# Substitutions in a minibinder against the kinase RsbW

The target is serine-protein kinase RsbW from Bacillota: MCDPLIQLIVPADQSMMLVIRLATAGALARAQLTVDAIDDLKMAVEEACTLMISQECPPTKLYLEFFRRESAMDIHVHGEPGAVCVCGMDEGELDVVCAILNALSDAAEIDFADGRIRNILLTKDLSR

The starting binder has 63 residues: NIERRFERVKEMAKNSKKKEPVKPILLMLIKLAKDSDDSDEELLEELISFYYYVEDNDDDDDV

In silico complex, binder last:
């Protein structure tokens, strides 16, 4: 399909958050986004990655993929499959994170299956 | 992890243009803290205090 503008692959570890934050800022700097929008998306990506890392059965690696569309930026955060998780995630906590992500982006979708989060999609409309 | 979400919400509130969505998120966190078997009274008090802080300092951004 479409190739990402940039792909970042890091260990799923909190110590990588500075790298993730800097890479996100760099990827977004070339888009037609306001400073406020870039700051919001940096927080959204950080929150999405933190959620992935803090799962009971976290992935070993995180994949962050930035896609430029004609009028939007899509950001995928997904993990390399890890151990099968027997405990689900609290629905209330997922609702909170989803609300946070939607407040920081134009759309947020969490793909929850098999007791774990497989992918988080963040979408930001370009400045119009 | 209510504490971590609270820290994120506080960061969002610092950038004042995002105050409107912060209040309902804080209400969700307060509900989670009250319903939790880990009844951390200090955390619940901090969440409620911050909610009213945000409410008192809320500039209308509808006009």
């Amino acid at each position: 399909m479409c190739d990402p503008l940039i792909q970042l692959i890091v260990p799923a570890d909190q110590s990588m958050m500075l790298v993730i934050r800097l890479a996100t800022a760099g990827a977004l700097a070339r888009a037609q986004l306001t400073v406020d929008a870039i700051d919001d998306l940096k927080m959204a990506v950080e929150e999405a990655c933190t959620l992935m890392i803090s799962q009971e059965c976290p992935p070993t690696k995180l994949y962050l993929e930035f896609f430029r569309r004609e009028s939007a930026m899509d950001i995928h955060v997904h993990g390399e499959p890890g151990a099968v998780c027997v405990c689900g995630m609290d629905e209330g906590e997922l609702d909170v994170v989803c609300a946070i992500l939607n407040a920081l982006s134009d759309a947020a979708e969490i793909d929850f299956a098999d007791g774990r989060i497989r992918n988080i999609l963040l979408t930001k409309d370009l400045s119009r | 992890n209510i504490e971590r979400r609270f820290e994120r919400v506080k960061e969002m509130a610092k950038n004042s243009k995002k105050k409107e969505p912060v209040k309902p998120i804080l209400l969700m966190l307060i509900k989670l803290a009250k319903d939790s078997d880990d009844s951390d009274e200090e955390l619940l008090e901090e969440l409620i205090s911050f909610y009213y802080y945000v409410e008192d300092n809320d500039d209308d951004d509808d006009v």

The site is mostly helical. Target residues Met43, Val96, Ala99, Ile100, Ala103 and Leu104 form a nonpolar surface, bordered by acidic Asp36, Asp40, Glu46, Glu47 and Glu93. The binder meets it with its first two helices.

Every structure and binding outcome here is computed rather than measured. Each mutant is compared with the parent sequence, the best design so far. Substituted residues belong to the binder, and the residues they touch belong to the target.

## Arg4 to Glu, Arg8 to Ile, Lys17 to Gln, Leu32 to Phe

In helix 1, Arg4 touches Thr50 and Arg8 forms salt bridges with Glu46 and Glu47. In helix 2, Lys17 pairs with Asp36 and Leu32 touches Gly92. Is the binder improved by these substitutions?

It appears not; predicted binding worsens. Ile8 and Gln17 retain some packing but no salt bridges, and Glu4 only grazes the target. Losing positive charge beside an acidic surface probably outweighs Phe32's added contacts.

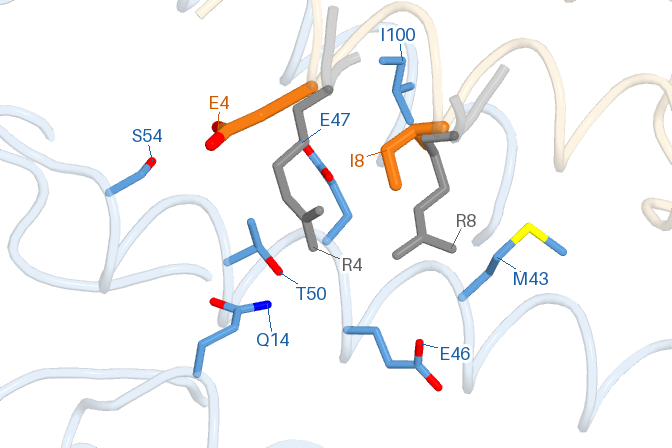
Arg8 to Ile and Arg4 to Glu (old side chains gray, new orange), with target Glu46, Glu47 and Thr50 (blue). Dashes in these pictures mark polar contacts in a single prediction; the text follows the consensus of the predictions, so the two can differ.

## Lys18 to His

Lys18, in helix 2, pairs with Asp40 and hydrogen-bonds to the Ala103 backbone. How does histidine look for binding?

Promising: predicted binding improves, and this becomes the parent sequence. His18 hydrogen-bonds to Asp40, while binder Asn15 gains a hydrogen bond to Asp36 and binder Lys17 a salt bridge to Asp40. The shorter side chain may let its neighbors share these aspartates.

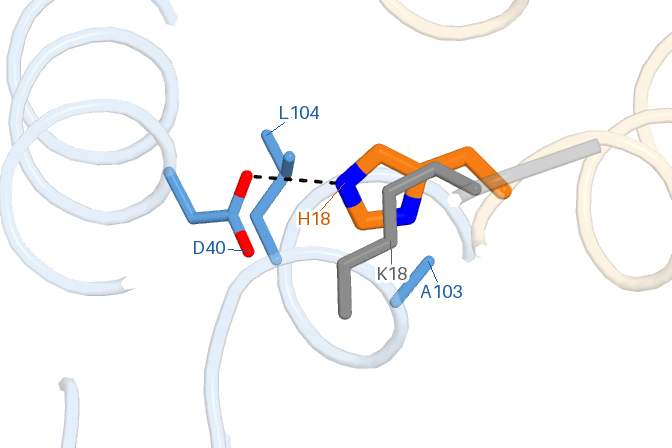
Lys18 to His, with target Asp40, Ala103 and Leu104.

## Arg4 to Lys

Arg4 rests against Thr50. Is lysine expected to increase affinity?

No; essentially no change is expected, so arginine stays. Lys4 keeps the charge but only brushes Gln14 and Thr50, suggesting that arginine's packing contributes little.

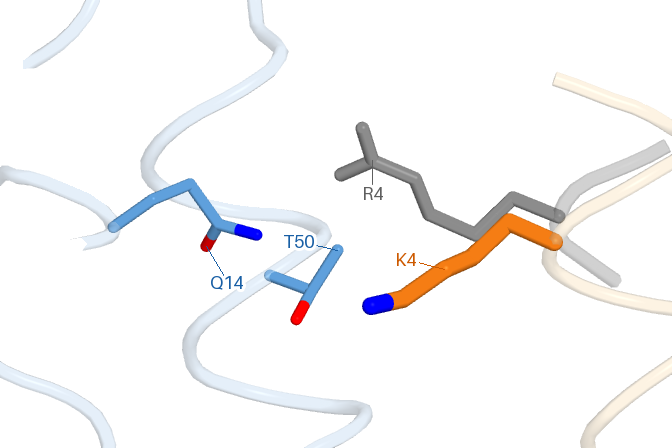
Arg4 to Lys, with target Gln14 and Thr50.

## Asn1 to Ser, Glu3 to Arg, Arg5 to His, Glu11 to Gln

Asn1's backbone hydrogen-bonds to Glu93, Glu3 has no stable contact, and Glu11 touches Met43. Arg5 bridges Glu47 and Glu93 and lies against Val96, Val97 and Ile100. Is this mutant worth synthesizing for tighter binding?

Likely so: it is predicted to bind better, and all four substitutions are kept. His5 hydrogen-bonds to both glutamates, Ser1 and Gln11 preserve the old contacts, and Arg3 remains free. Histidine's fit or the removal of two negative charges could help, but their effects cannot be separated.

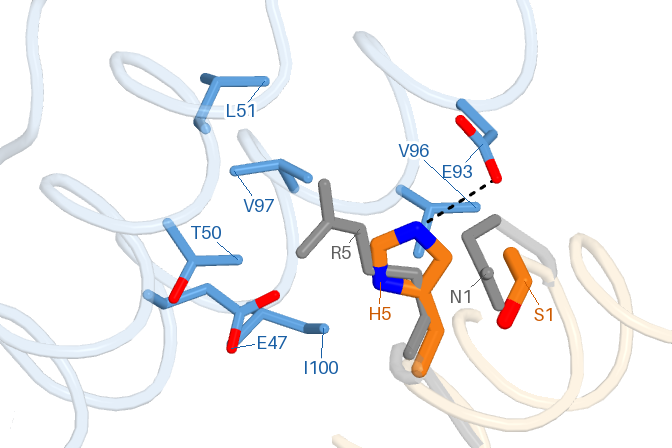
Arg5 to His and Asn1 to Ser, with target Glu47, Glu93 and Val96.

## Met12 to Tyr

Met12, in helix 1, nestles against Met43, Ile100 and Leu104. Does tyrosine strengthen the binder's hold?

No, predicted binding gets much weaker. Tyr12 loses Ile100, and binder Asn15 and Lys17 lose their respective links to Asp36 and Asp40. A rigid, hydroxyl-bearing ring probably fits this patch less well than flexible methionine.

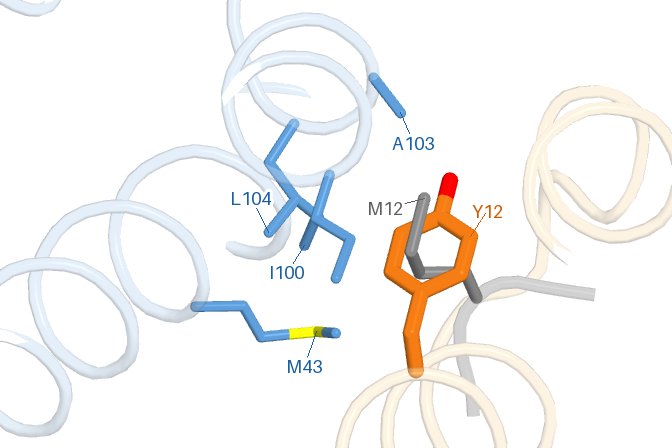
Met12 to Tyr, with target Met43, Ile100 and Leu104.

## Ile2 to Arg, Met12 to Ile, Lys17 to Ala, Leu32 to Met

Ile2 grazes Glu93, Met12 spans its nonpolar patch, Lys17 pairs with Asp36 and Asp40, and Leu32 touches Gly92 and Glu93. Is binding lower or higher after these substitutions?

Lower, by prediction. Ile12 reaches only Leu104, Arg2 and Ala17 make no lasting contact, and Met32 touches Gly92 and Val96. Reduced packing at 12 and lost salt bridges at 17 are both plausible causes.

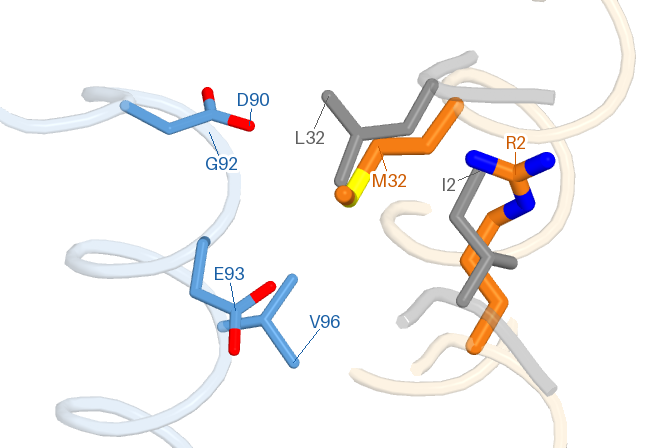
Leu32 to Met and Ile2 to Arg, with target Gly92, Glu93 and Val96.

## Arg8 to Tyr, Gln11 to Asn, Pro21 to Ile, Met28 to Phe

Arg8 pairs with Glu46 and Glu47, and Gln11 touches Met43. In helix 2, Pro21 grazes Ala103 and Met28 lies against Asp95 and Val96. Do these substitutions improve the binder?

It appears not; predicted binding worsens greatly. The mutant cannot be placed reliably on the target, so blaming the loss of Arg8's charge remains a guess.

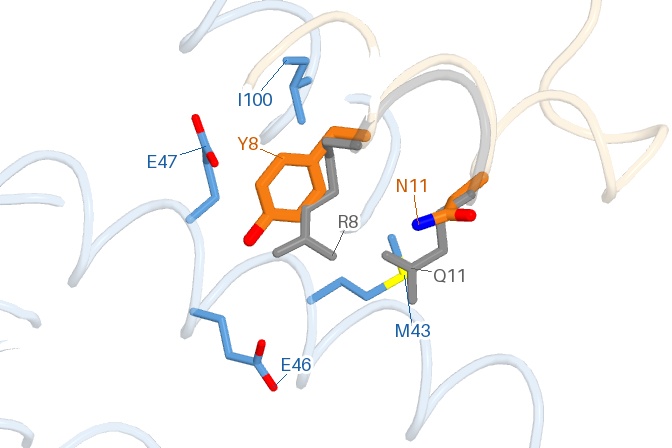
Arg8 to Tyr and Gln11 to Asn, with target Met43, Glu46 and Glu47.

## Asp61 to Leu

Binder Asp61, in helix 3, has no stable target contact. How does leucine look for binding?

Unremarkable, with predicted binding about unchanged, so aspartate stays. Leu61 also finds no partner. Binder Met12 loses its Met43 contact at no evident cost.

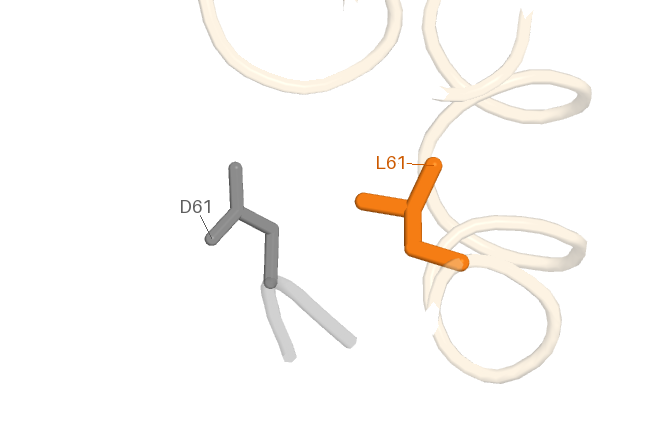
Asp61 to Leu, with the old binder laid onto the new pose and no target residue nearby.

## Lys10 to Gln

Lys10 sits in helix 1 without steadily touching the target. Is glutamine expected to increase affinity?

No; little change is expected, and lysine stays. Gln10 likewise lies outside the interface, and binder Met12 again lets go of Met43 without apparent penalty.

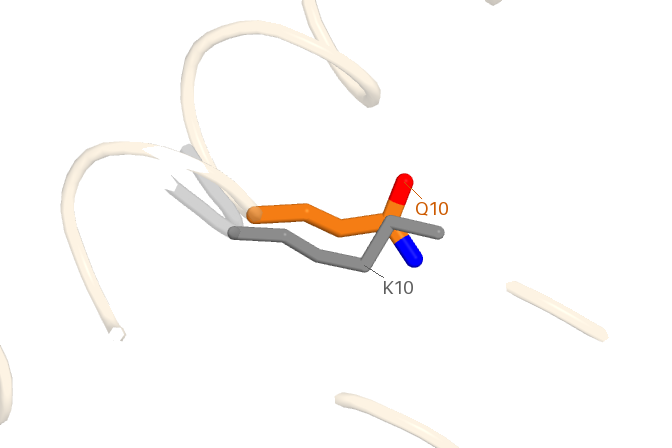
Lys10 to Gln, with no target residue close enough to draw.

## His5 to Tyr, Arg8 to Lys, His18 to Arg, Ile25 to Val

His5 hydrogen-bonds to Glu47 and Glu93, and His18 to Asp40. Arg8 bridges Glu46 and Glu47, while Ile25 covers Ala99 and Ile100. Is this mutant worth synthesizing?

No, it is predicted to bind worse. Val25 keeps its contacts and Arg18 pairs with Asp39 and Asp40, but Tyr5 loses Glu47 and Lys8 forms neither salt bridge. Geometry may therefore matter as well as charge.

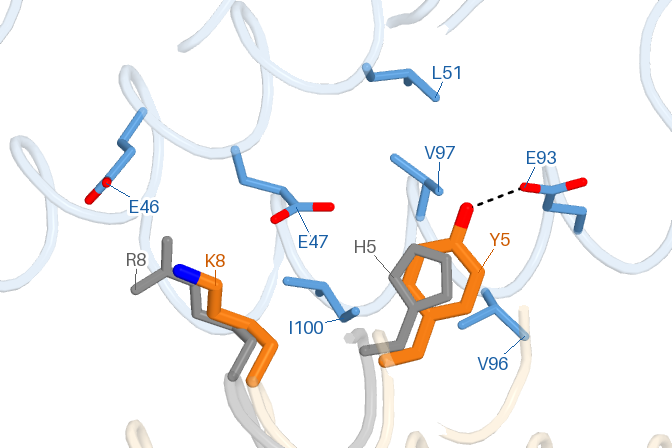
His5 to Tyr and Arg8 to Lys, with target Glu46, Glu47 and Glu93.

## Ser1 to Arg, Arg8 to Asn, His18 to Phe, Leu32 to Tyr

Ser1 and Leu32 both contact Glu93, Arg8 holds its two glutamates, and His18 bonds to Asp40. Do these substitutions strengthen the hold?

No, modelled binding gets far weaker. Arg1 gains salt bridges to Glu56 and Glu93, and Tyr32 bonds to Asp90. However, Asn8 offers only a hydrogen bond to Glu47, and Phe18 trades Asp40 for nonpolar packing. Gains at the edge apparently cannot offset these losses.

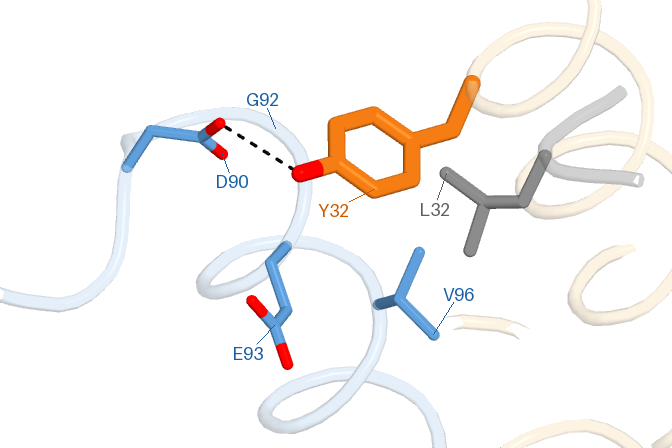
Leu32 to Tyr, with target Asp90, Gly92 and Glu93.

## Ser1 to His, Met28 to Trp, Leu29 to Val, Leu32 to His

Ser1 bonds to Glu93, Met28 and Leu29 share Val96, and Leu32 touches Gly92 and Glu93. Is binding lower or higher afterward?

Much lower, by prediction. His1, Trp28 and Val29 keep the same partners, while His32 merely grazes Asp90. Helix 2 may fit less snugly, but the contacts do not explain so large a drop.

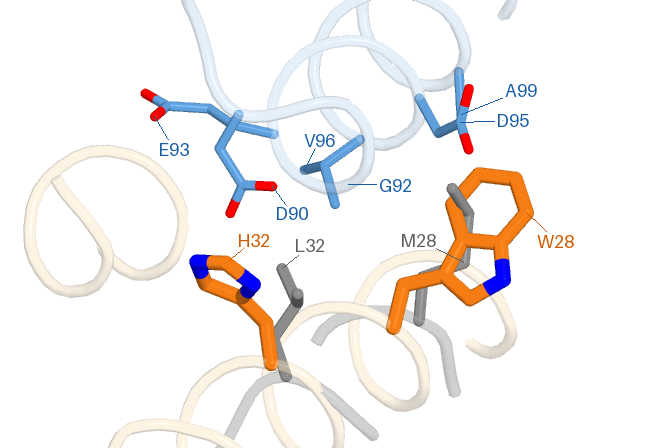
Met28 to Trp and Leu32 to His, with target Asp90, Asp95 and Val96.

## Ser1 to Pro, Arg4 to Asp, Met12 to Gln, Ile25 to Gln

Ser1 bonds to Glu93, Arg4 touches Thr50, and Met12 and Ile25 meet over Ile100. Is the binder improved by these substitutions?

It appears not; predicted binding worsens sharply, and no dependable bound arrangement emerges. Polar glutamines on a nonpolar surface and added negative charge are plausible liabilities.

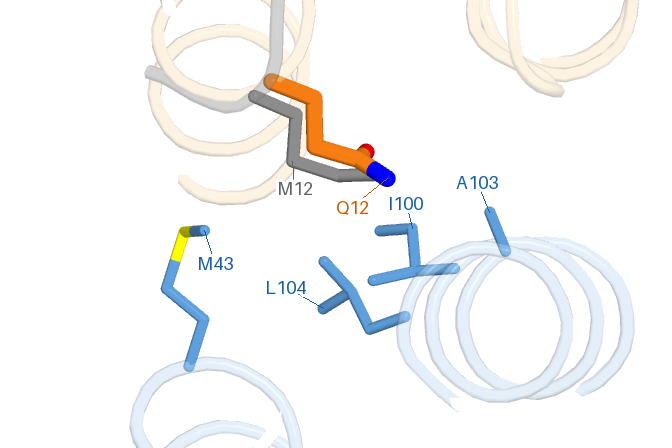
Met12 to Gln, laid onto the earlier design's pose, with target Met43, Ile100 and Leu104.

## Met12 to Leu

Met12 reaches Met43, Ile100 and Leu104. How does leucine look for binding?

Poor; predicted binding deteriorates. Leu12 misses Met43, although losing that contact alone is tolerated in other mutants. Here binder Gln11 also loses Met43 and binder Asn15 loses Asp36, suggesting that the branched side chain unsettles its neighbors.

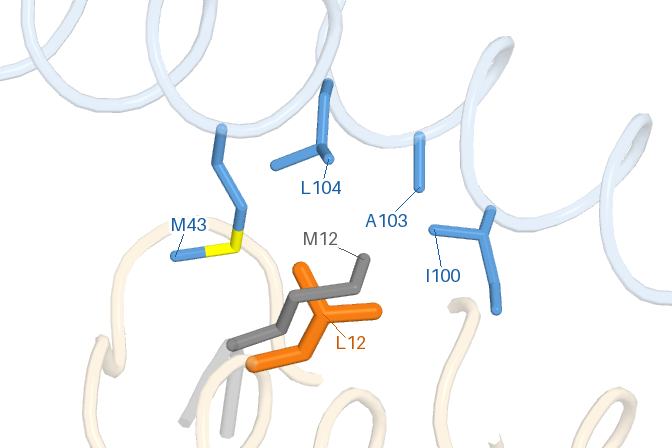
Met12 to Leu, with target Met43, Ile100 and Leu104.

## Ile2 to Leu, Val9 to Asn, Pro21 to Ile, Leu32 to Met

Ile2 and Pro21 only skim the target, Val9 in helix 1 touches Ile100, and Leu32 meets Gly92 and Glu93. Are these substitutions expected to increase affinity?

No; a large decrease is expected. Ile21 rests on Ala103 and Met32 keeps both partners, but Leu2 and Asn9 have none. A polar residue beside target Ile100 may be costly, though no mutant tests it alone.

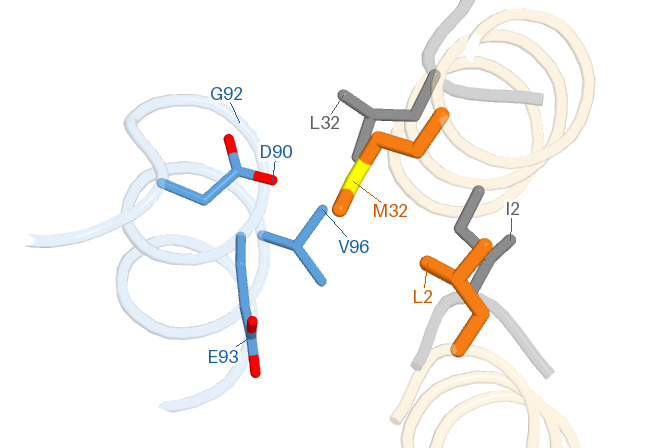
Leu32 to Met and Ile2 to Leu, with target Gly92 and Glu93.

## Arg4 to Met, Pro21 to Ala, Glu55 to Lys, Asp62 to Asn

Arg4 touches Thr50 and Pro21 grazes Ala103. Binder Glu55 and Asp62, in helix 3, lack stable target contacts. Is this mutant worth synthesizing?

Likely so: predicted binding improves, making it the parent sequence. Contacts at the substituted positions stay the same, and binder Arg8 adds packing against Glu46. That explains little; a less negative binder or alanine's preference for helices might contribute.

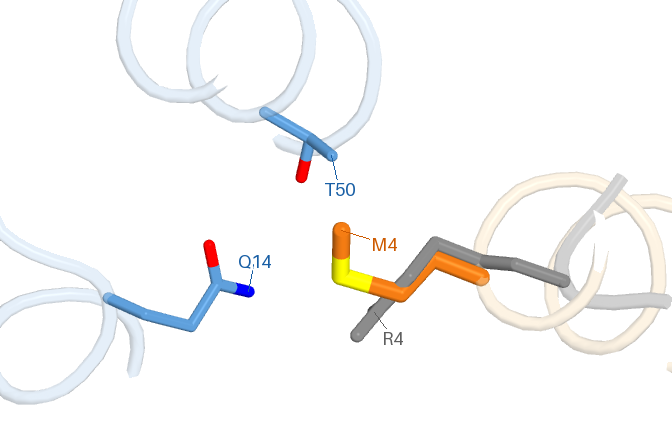
Arg4 to Met, with target Gln14 and Thr50.

## Met12 to Phe, Ile25 to Leu, Met28 to Ala, Leu29 to Ile

Met12 spans its patch, Ile25 covers Ala99 and Ile100, and Met28 and Leu29 share Val96. Do these substitutions strengthen the hold?

No, computed binding gets much weaker. Leu25 and Ile29 keep their partners, but Phe12 trades Met43 and Ile100 for Ala103, and Ala28 hardly reaches Val96. Binder His5 and Arg8 lose their respective bonds to Glu47 and Glu46, perhaps because altered packing shifts helix 1.

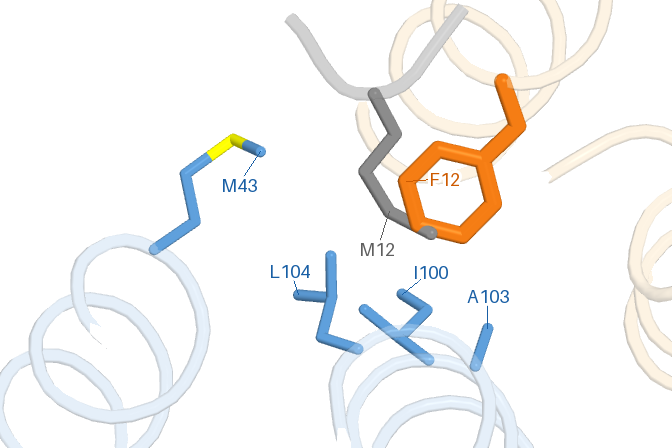
Met12 to Phe, with target Met43, Ile100, Ala103 and Leu104.

## His5 to Glu, Arg8 to Phe, Gln11 to Phe, Lys17 to His

His5, Arg8 and Lys17 engage the acidic border, and Gln11 touches Met43. Is binding lower or higher after these substitutions?

Far lower, by prediction. Both phenylalanines contact Met43 and His17 bonds to Asp40, but the salt bridges at 8 and 17 vanish and Glu5 sits near Glu47. Lost attraction and new repulsion probably combine.

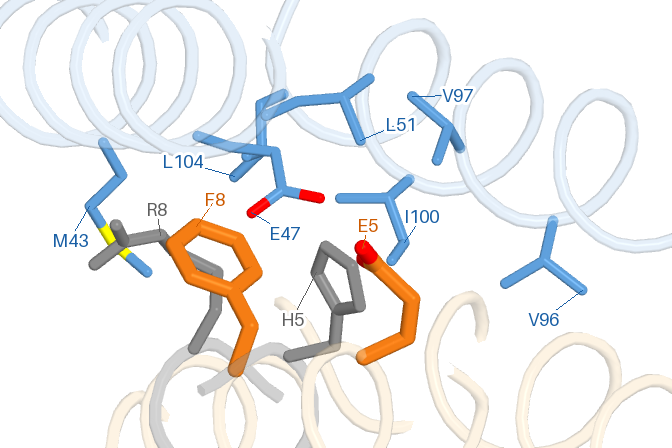
Arg8 to Phe and His5 to Glu, with target Met43, Glu47 and Ile100.

## What this target wants

The best design carries Asn1 to Ser, Glu3 to Arg, Arg4 to Met, Arg5 to His, Glu11 to Gln, Lys18 to His, Pro21 to Ala, Glu55 to Lys and Asp62 to Asn. It is predicted to bind far better than the start, with a confidently modelled interface.

Its sequence is: SIRMHFERVKQMAKNSKHKEAVKPILLMLIKLAKDSDDSDEELLEELISFYYYVKDNDDDDNV

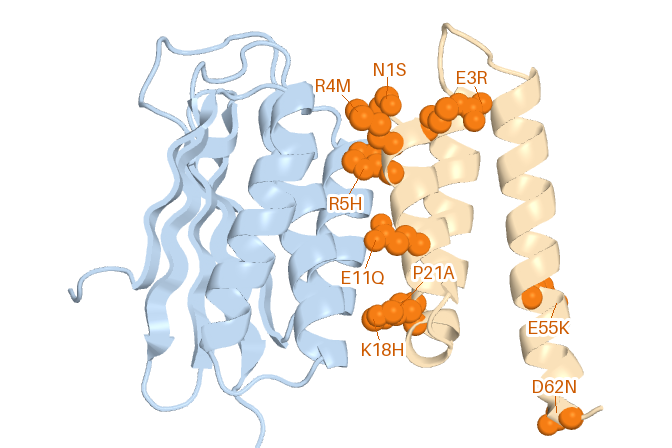
The final complex, with the target pale blue, the binder pale orange and substituted side chains as orange spheres.

The predictions favor a nonpolar center on the binder: Val9 and Ile25 against Ile100, Met28 and Leu29 against Val96, and Leu32 against Gly92. The clearest preference is for flexible Met12, which outperforms both leucine and tyrosine as single substitutions.

Around that center, they favor hydrogen-bond donors and positive charges facing the target's acids: His5 for Glu47 and Glu93, Arg8 for Glu46 and Glu47, and Asn15, Lys17 and His18 for Asp36 and Asp40. Of these, only His18 is tested alone. Binder positions 4, 10 and 61 tolerate some change.

The predictions disfavor rings or branching at 12 and, on the evidence of combined substitutions, replacing Arg8, putting polar residues in the nonpolar center, or adding acids beside the target's own.